Editing an antibody Fv against ribonuclease P protein component 4

The target is ribonuclease P protein component 4 from Methanomassiliicoccales, possibly a single domain of it: MAKRRVTKKAASRIAEERMSALAEMSKTAARNGMDERAVRYVFIARMISQKTRTPMPEGFRFCKKCNTPFIPGRNCRVRLSGGRIVTTCERCNSVKRMPYSVER

The starting Fv, numbered sequentially along each chain, is: VH: EVKLEESGGGLVQAGGSMKLSCVASGFTFSSYEINWVRQSPEKGLEWVAEIGDKGDGSATHYAESVKGRFSISRDDSRSTVYLQMNNLRAEDTGIYYCTRDDYSGGRLKGYWGQGTSVTVSS VL: DIVLTQSPASLAVSPGQRATISCRPSESLDLPEYAQFNWFQQKPGQPPKLLIYAADTLASGVPARFTGSGSGTDFSLNIHPMEEDDIAMYFCQQEAIYSRTFGGGTKLEIK

A model of the two together, with the target as the first chain:
Amino acid sequence: MAKRRVTKKAASRIAEERMSALAEMSKTAARNGMDERAVRYVFIARMISQKTRTPMPEGFRFCKKCNTPFIPGRNCRVRLSGGRIVTTCERCNSVKRMPYSVER
Amino acid sequence: EVKLEESGGGLVQAGGSMKLSCVASGFTFSSYEINWVRQSPEKGLEWVAEIGDKGDGSATHYAESVKGRFSISRDDSRSTVYLQMNNLRAEDTGIYYCTRDDYSGGRLKGYWGQGTSVTVSS
Amino acid sequence: DIVLTQSPASLAVSPGQRATISCRPSESLDLPEYAQFNWFQQKPGQPPKLLIYAADTLASGVPARFTGSGSGTDFSLNIHPMEEDDIAMYFCQQEAIYSRTFGGGTKLEIK
Repeated sequence: MAKRRVTKKAASRIAEERMSALAEMSKTAARNGMDERAVRYVFIARMISQKTRTPMPEGFRFCKKCNTPFIPGRNCRVRLSGGRIVTTCERCNSVKRMPYSVER
Repeated sequence: EVKLEESGGGLVQAGGSMKLSCVASGFTFSSYEINWVRQSPEKGLEWVAEIGDKGDGSATHYAESVKGRFSISRDDSRSTVYLQMNNLRAEDTGIYYCTRDDYSGGRLKGYWGQGTSVTVSS
Repeated sequence: DIVLTQSPASLAVSPGQRATISCRPSESLDLPEYAQFNWFQQKPGQPPKLLIYAADTLASGVPARFTGSGSGTDFSLNIHPMEEDDIAMYFCQQEAIYSRTFGGGTKLEIK
């Protein structure tokens, strides 16, 4: 019996649903202190995103270096320094700097 | 360099007990889940047990075939995972590996020790 | 649990030719489950080594002559061109949370 390919539209919808679930699971894991599990869920979501060319869920913030889902005040810190927004991932110490004016 | 070194295997009579150790180095041990996987000619590769990281409360999970007989534990101060094996059966014979996966980069990395051999005689 | 059926159990391939190893899960591995499908290589006297993850993504240091493909209930590992260094056992693996299973293995030799 020949296999049927999932249509491009159906595959994209399935990918969006799975990635949204993984993003929520990752944040729940991080809030409960389950950091490696949280990182694993983000990694899986990114793999799905890459393979299906489906963007990560809108508004989902995470460390691109170590895959920590950001929970403000818990696993990252955000501060203003020298006219820049500085976000530091507390799991891997990766730092991202954004100029103030870029956001407009 | 990440290293995992298993020890404590050997020959043991059926119904007996044995404790395996896995000493880790080269990474922040308390931040990672550790697994035991065994290998035999008859059953091939078989996952045995996992113990979560410190943040996970070091939660444990076991394969159905070993539940109630095996106990995984960790000592983060010594960077060591243990597998206590009780009421051993012939089918527990194999090479036991400790393993760790790293999902924190852009590529999945898997780390395996060299394994320690366990032979359960009848 | 998901059973992974590998075929063939043993395969001999001439140097420079193509080796193909099949792995069939007992249940369909759709997203995200297919993202948790891996291949391992095990050379004599060594532990298994991750070769391919997420069905088709090469692990670090793995040469491009290895190719993973497939989805659902049909996955394959392709090696082309076959080299003497590729003599090994090959295992497929799937992993879901708290459940991991491996295929029975394929012994690859030089013809």

All structures and binding effects here are predicted by computation, not measured in a laboratory.

Trial 1. Is heavy-chain Y32R predicted to be a gain-of-affinity substitution? Result: Yes, predicted affinity improves. In CDR-H1, arginine rests against target E36 as tyrosine did, and heavy-chain R100 gains a salt bridge to that glutamate. Positive charge near E36 probably outweighs both the proximity of target R91 and the loss of the salt bridge between heavy-chain E33 and target R40. This variant becomes the parent sequence, the best so far and the base for further edits.

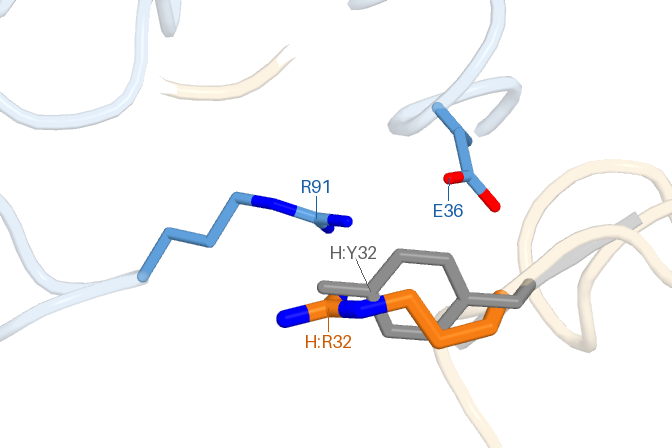
Heavy-chain Y32R beside target E36 and R91, with the old side chain gray, the new one orange and target residues blue. The close-ups each come from a single predicted structure, whose polar contacts are dashed; the description keeps to bonds found in a majority of the models.

Trial 2. If I introduce heavy-chain R32K, does predicted binding go down? Result: Yes, it drops. Lysine forms a salt bridge with target E36, but backbone hydrogen bonds from heavy-chain S31 to target R91 and light-chain E95 to target R40 disappear. Charge alone seems insufficient, and arginine's broader tip may matter. R32 stays.

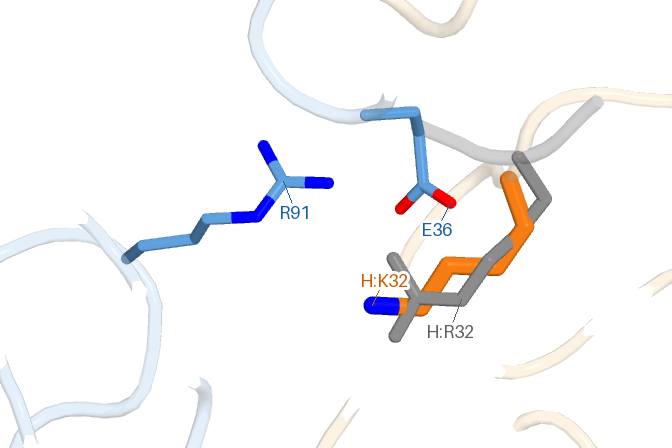
Heavy-chain R32K with target E36 and R91.

Trial 3. How should heavy-chain S31L rank against the parent sequence in predicted binding? Result: Below it. The backbone of this CDR-H1 serine hydrogen-bonds to target R91, whereas leucine only grazes target E36 and R91. A bulky nonpolar group probably suits this charged patch poorly, and S31 is kept.

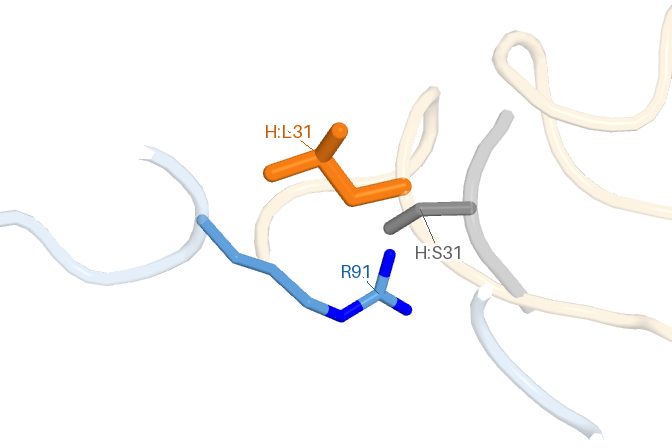
Heavy-chain S31L near target R91.

Trial 4. Is heavy-chain D56L with light-chain P32A/Q36N expected to raise affinity? Result: No, predicted affinity falls and the binder shifts. In CDR-H2, position 56 trades a backbone hydrogen bond with target G33 and contact with M34 for packing on target D35 and N75. In CDR-L1, A32 settles against target A21, and position 36 switches its hydrogen bonding from target R40 to R37 and Y41. Heavy-chain D53, R100 and Y103 lose polar contacts, which the new ones apparently fail to repay. No edit is kept.

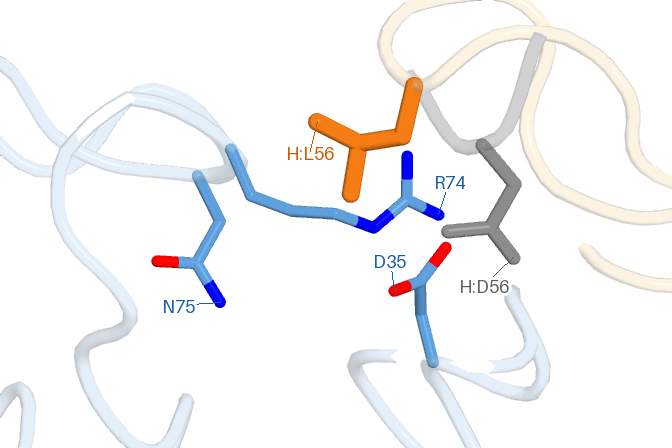
Heavy-chain D56L with target D35, R74 and N75, the old binder superimposed on the new pose.

Trial 5. If I introduce heavy-chain Y103A with light-chain Y53D/I97A, does predicted binding go down? Result: Yes, sharply, and the variant cannot be placed reliably. In the parent sequence, heavy-chain Y103 in CDR-H3 covers target V39, R40 and F43, light-chain framework Y53 also meets F43, and light-chain I97 in CDR-L3 meets target Y41. Stripping away so much nonpolar packing is the likely cause, though the edits cannot be separated. All are discarded.

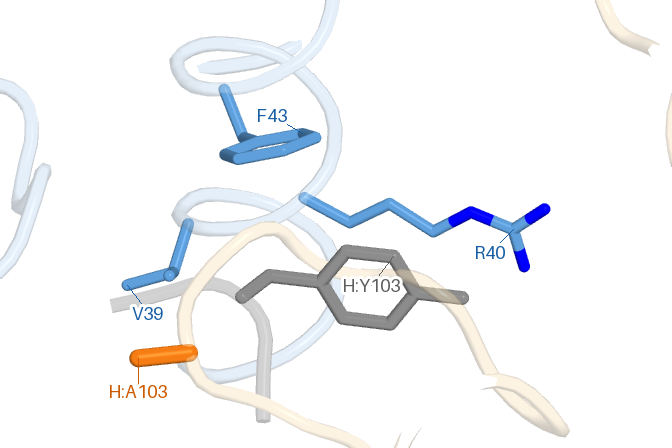
Heavy-chain Y103A with target V39, R40 and F43, the variant overlaid on the earlier pose.

Trial 6. Where should heavy-chain G106Y rank against the parent sequence in predicted binding? Result: Above it. The CDR-H3 glycine only brushes target F43 and M47, while tyrosine lies against target R46 and hydrogen-bonds to it. The ring seems to cover unused helix surface, offsetting the loss of the salt bridge from heavy-chain R100 to target E36. Y106 joins the parent sequence.

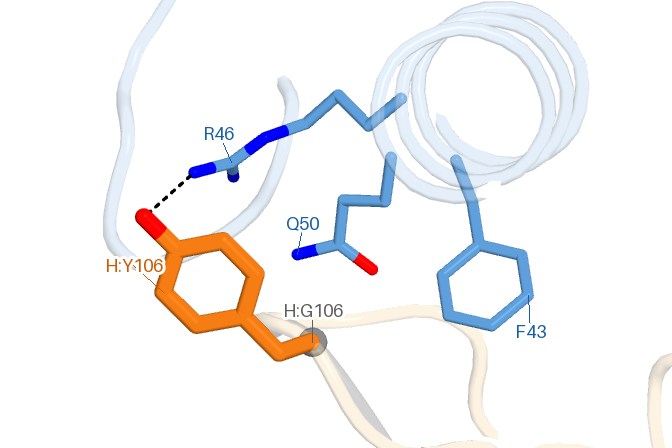
Heavy-chain G106Y with target F43, R46 and Q50.

Trial 7. Does heavy-chain R32P with light-chain S28Y/A54D give a predicted gain in affinity? Result: No, predicted affinity falls steeply, with no dependable pose. Proline removes the salt bridge that heavy-chain R32 now makes with target E36. Light-chain S28 has no lasting contact, and light-chain A54 in CDR-L2 lightly touches target M47 and K51. The missing bridge or a charge beside the methionine could each contribute. The parent sequence stands.

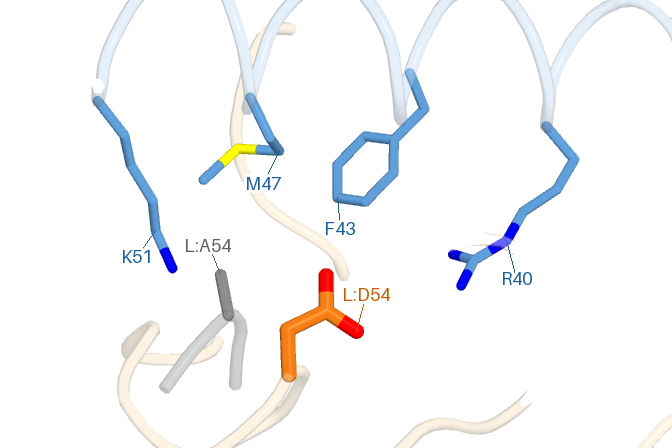
Light-chain A54D with target R40, F43, M47 and K51.

Trial 8. If I introduce heavy-chain R107Y, does modelled binding go down? Result: Yes, by a large margin, and no trustworthy pose emerges. This CDR-H3 arginine hardly meets target F43, so its contacts do not explain the loss. It may support the loop's shape, and it is retained.

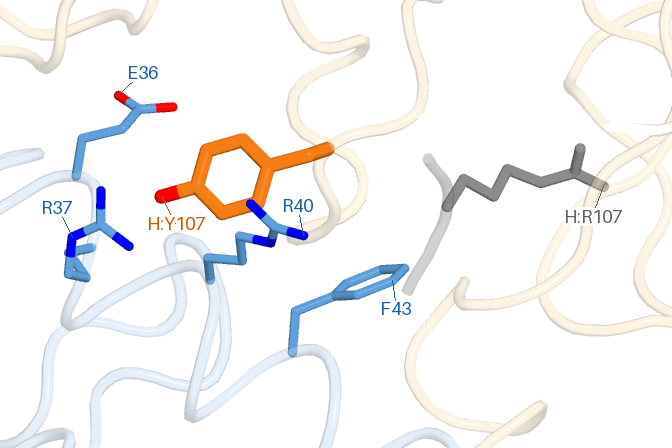
Heavy-chain R107Y with target E36, R37, R40 and F43, the variant overlaid on the earlier pose.

Trial 9. How should heavy-chain G55L with light-chain P32D/Y98W rank in predicted binding? Result: Far below the parent sequence, with its placement uncertain. The original residues make only glancing contacts: heavy-chain G55 with target N32, G33 and M34, light-chain P32 with target R18, and light-chain Y98 with target R37. Replacing glycine and proline may disturb the loops, but no single edit can be blamed. None is kept.

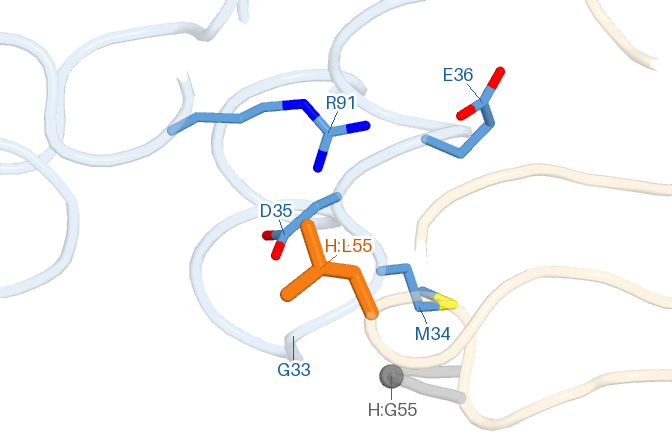
Heavy-chain G55L with target G33, M34, D35, E36 and R91, the variant overlaid on the earlier pose.

Trial 10. Is heavy-chain S104K with light-chain L31E/P32L predicted to improve affinity? Result: No, it greatly reduces predicted affinity and leaves no reliable pose. In the parent sequence, heavy-chain S104 sits against target C66, and light-chain L31 and P32 skim target R18. Lysine at 104 may be repelled by target K64 and K65, or CDR-L1 may lose its shape. The edits are dropped.

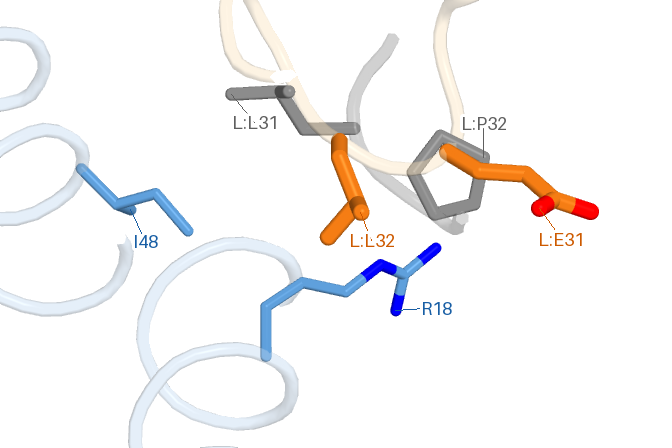
Light-chain L31E/P32L with target R18 and I48, the variant overlaid on the earlier pose.

Trial 11. If I introduce heavy-chain D53G with light-chain Y34F/T57N, does predicted binding go down? Result: No, it goes up. Heavy-chain 53 gives up hydrogen bonds to the backbone of target D35 and E36. Light-chain F34 lies against target K51, where tyrosine had no stable contact, and light-chain N57 hydrogen-bonds to the same lysine. Heavy-chain Y106 loses its hydrogen bond to target R46 but, like light-chain A54, gains packing on target M47. A closer fit around M47 and K51 may explain the gain, although credit belongs to the set. All three edits enter the parent sequence.

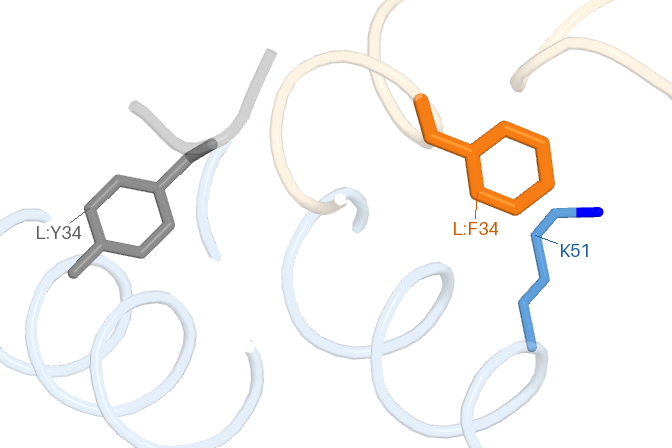
Light-chain Y34F with target K51, the old binder superimposed on the new pose.

Trial 12. Where should light-chain L31S/I97Y/Y98D rank in predicted binding? Result: Below the parent sequence, in a shifted pose. Light-chain D98 replaces packing on target R37 with a salt bridge, but heavy-chain E50 loses its own bridge to that arginine. Light-chain 97 leaves target Y41, and light-chain 31 loses its faint touch on target I14. The new charge pair seems merely to replace an old one while packing suffers. Nothing carries forward.

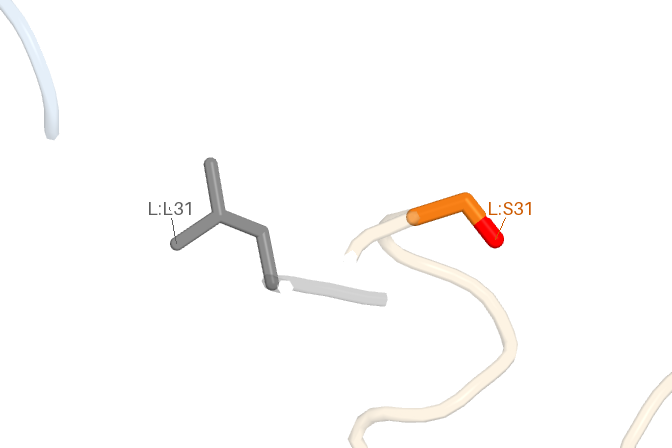
Light-chain L31S, the old binder superimposed on the new pose, with no target residue near enough to draw.

Trial 13. Is heavy-chain R32G/R100S/Y106D expected to be a gain-of-affinity change? Result: No, predicted affinity is much lower, and the binder moves. Glycine at 32 offers target E36 a backbone hydrogen bond instead of a salt bridge, and serine at 100 loses a marginal contact with it. Aspartate at 106 abandons the tyrosine's packing on target R46, M47 and Q50. Heavy-chain D56 also ends up near target E36, an unfavorable pairing of acids. These costs probably add up, and the edits are discarded.

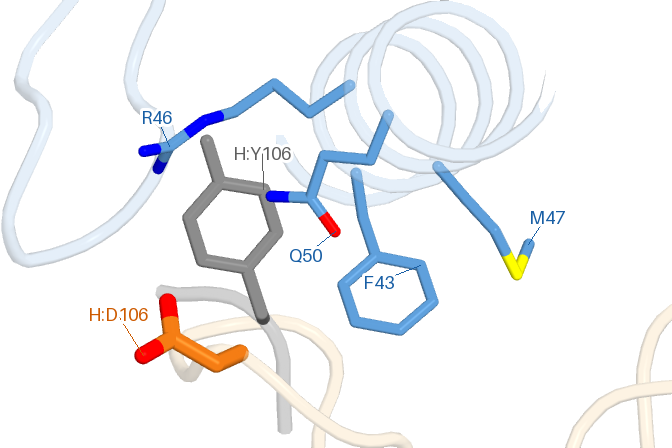
Heavy-chain Y106D with target F43, R46, M47 and Q50.

Trial 14. If I introduce light-chain P32E, does predicted binding go down? Result: Yes, it drops steeply. Proline nestles against target R18 and I48, whereas glutamate holds no contact, despite being able in principle to pair with arginine. Salt bridges from heavy-chain R32 to target E36 and heavy-chain E50 to target R37 also vanish. The compact, rigid ring probably helps seat the whole binder, and P32 stays.

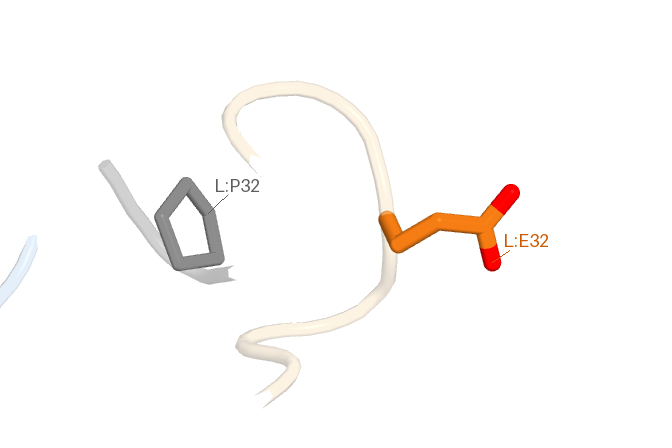
Light-chain P32E, the old binder superimposed on the new pose, with no target residue within drawing range.

Trial 15. How should heavy-chain R32Y rank against the parent sequence in predicted binding? Result: Far below it. The restored tyrosine touches target E36 but cannot form a salt bridge. Heavy-chain E50, D56 and Y106 also lose contacts with target R37, G33 and Q50, respectively, suggesting that arginine steadies the wider interface. R32 remains.

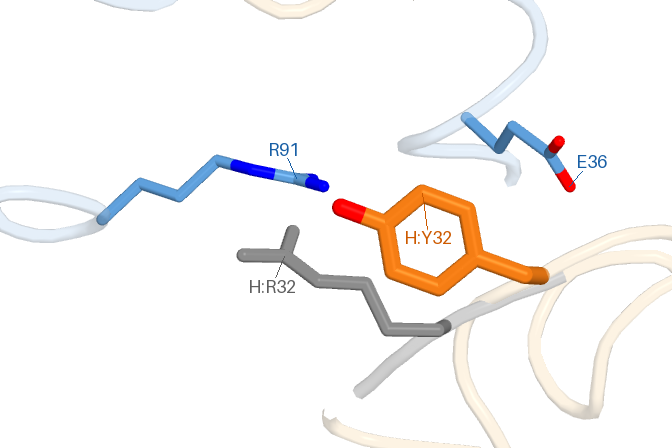
Heavy-chain R32Y with target E36 and R91.

Trial 16. Is heavy-chain R107Y predicted to raise affinity in the current parent sequence? Result: No, predicted affinity falls. Both side chains only graze target F43, but the variant loses other contacts, including light-chain N57 with target K51 and light-chain Y98 with target R37. As in trial 8, the effect looks indirect. R107 stays.

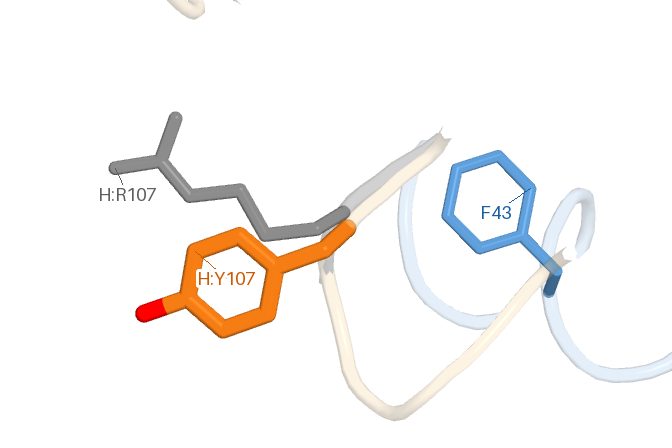
Heavy-chain R107Y with target F43.

The best design comes from trial 11 and carries heavy-chain Y32R/D53G/G106Y and light-chain Y34F/T57N. Its interface is modelled with confidence, and its predicted binding is far better than that of the starting Fv: VH: EVKLEESGGGLVQAGGSMKLSCVASGFTFSSREINWVRQSPEKGLEWVAEIGGKGDGSATHYAESVKGRFSISRDDSRSTVYLQMNNLRAEDTGIYYCTRDDYSGYRLKGYWGQGTSVTVSS VL: DIVLTQSPASLAVSPGQRATISCRPSESLDLPEFAQFNWFQQKPGQPPKLLIYAADNLASGVPARFTGSGSGTDFSLNIHPMEEDDIAMYFCQQEAIYSRTFGGGTKLEIK

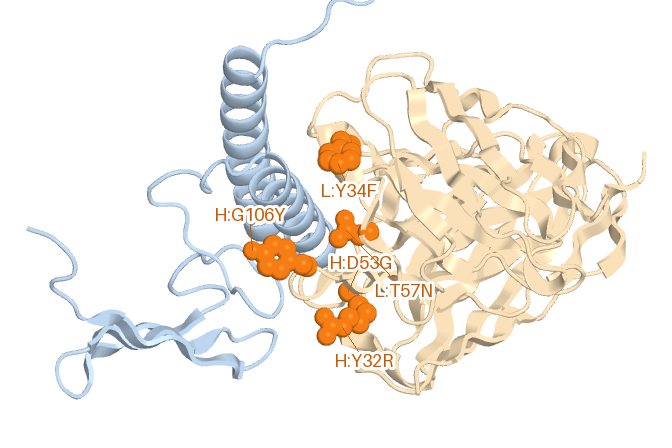
The final complex, with the target pale blue, the binder pale orange and side chains that differ from the start as orange spheres.

The predictions favor a binder that pairs charges with target E36 and R37 and covers the helix running on to K51. Heavy-chain 32 wants arginine opposite E36, in preference to lysine or tyrosine, while heavy-chain E50 pairs with R37. Heavy-chain 106 suits an aromatic ring across target R46, M47 and Q50. Target F43 is met by heavy-chain Y103 and L108 and light-chain Y53, target Y41 by light-chain I97, and target R18 and I48 by light-chain P32. Target K51 takes a ring, an acid and an amide from light-chain F34, D56 and N57, though these were not tested singly.

The predictions argue against leucine at heavy-chain 31, tyrosine at heavy-chain 107 and glutamate at light-chain 32. More broadly, they discourage trading established packing for acidic side chains, even on a target this rich in arginine and lysine.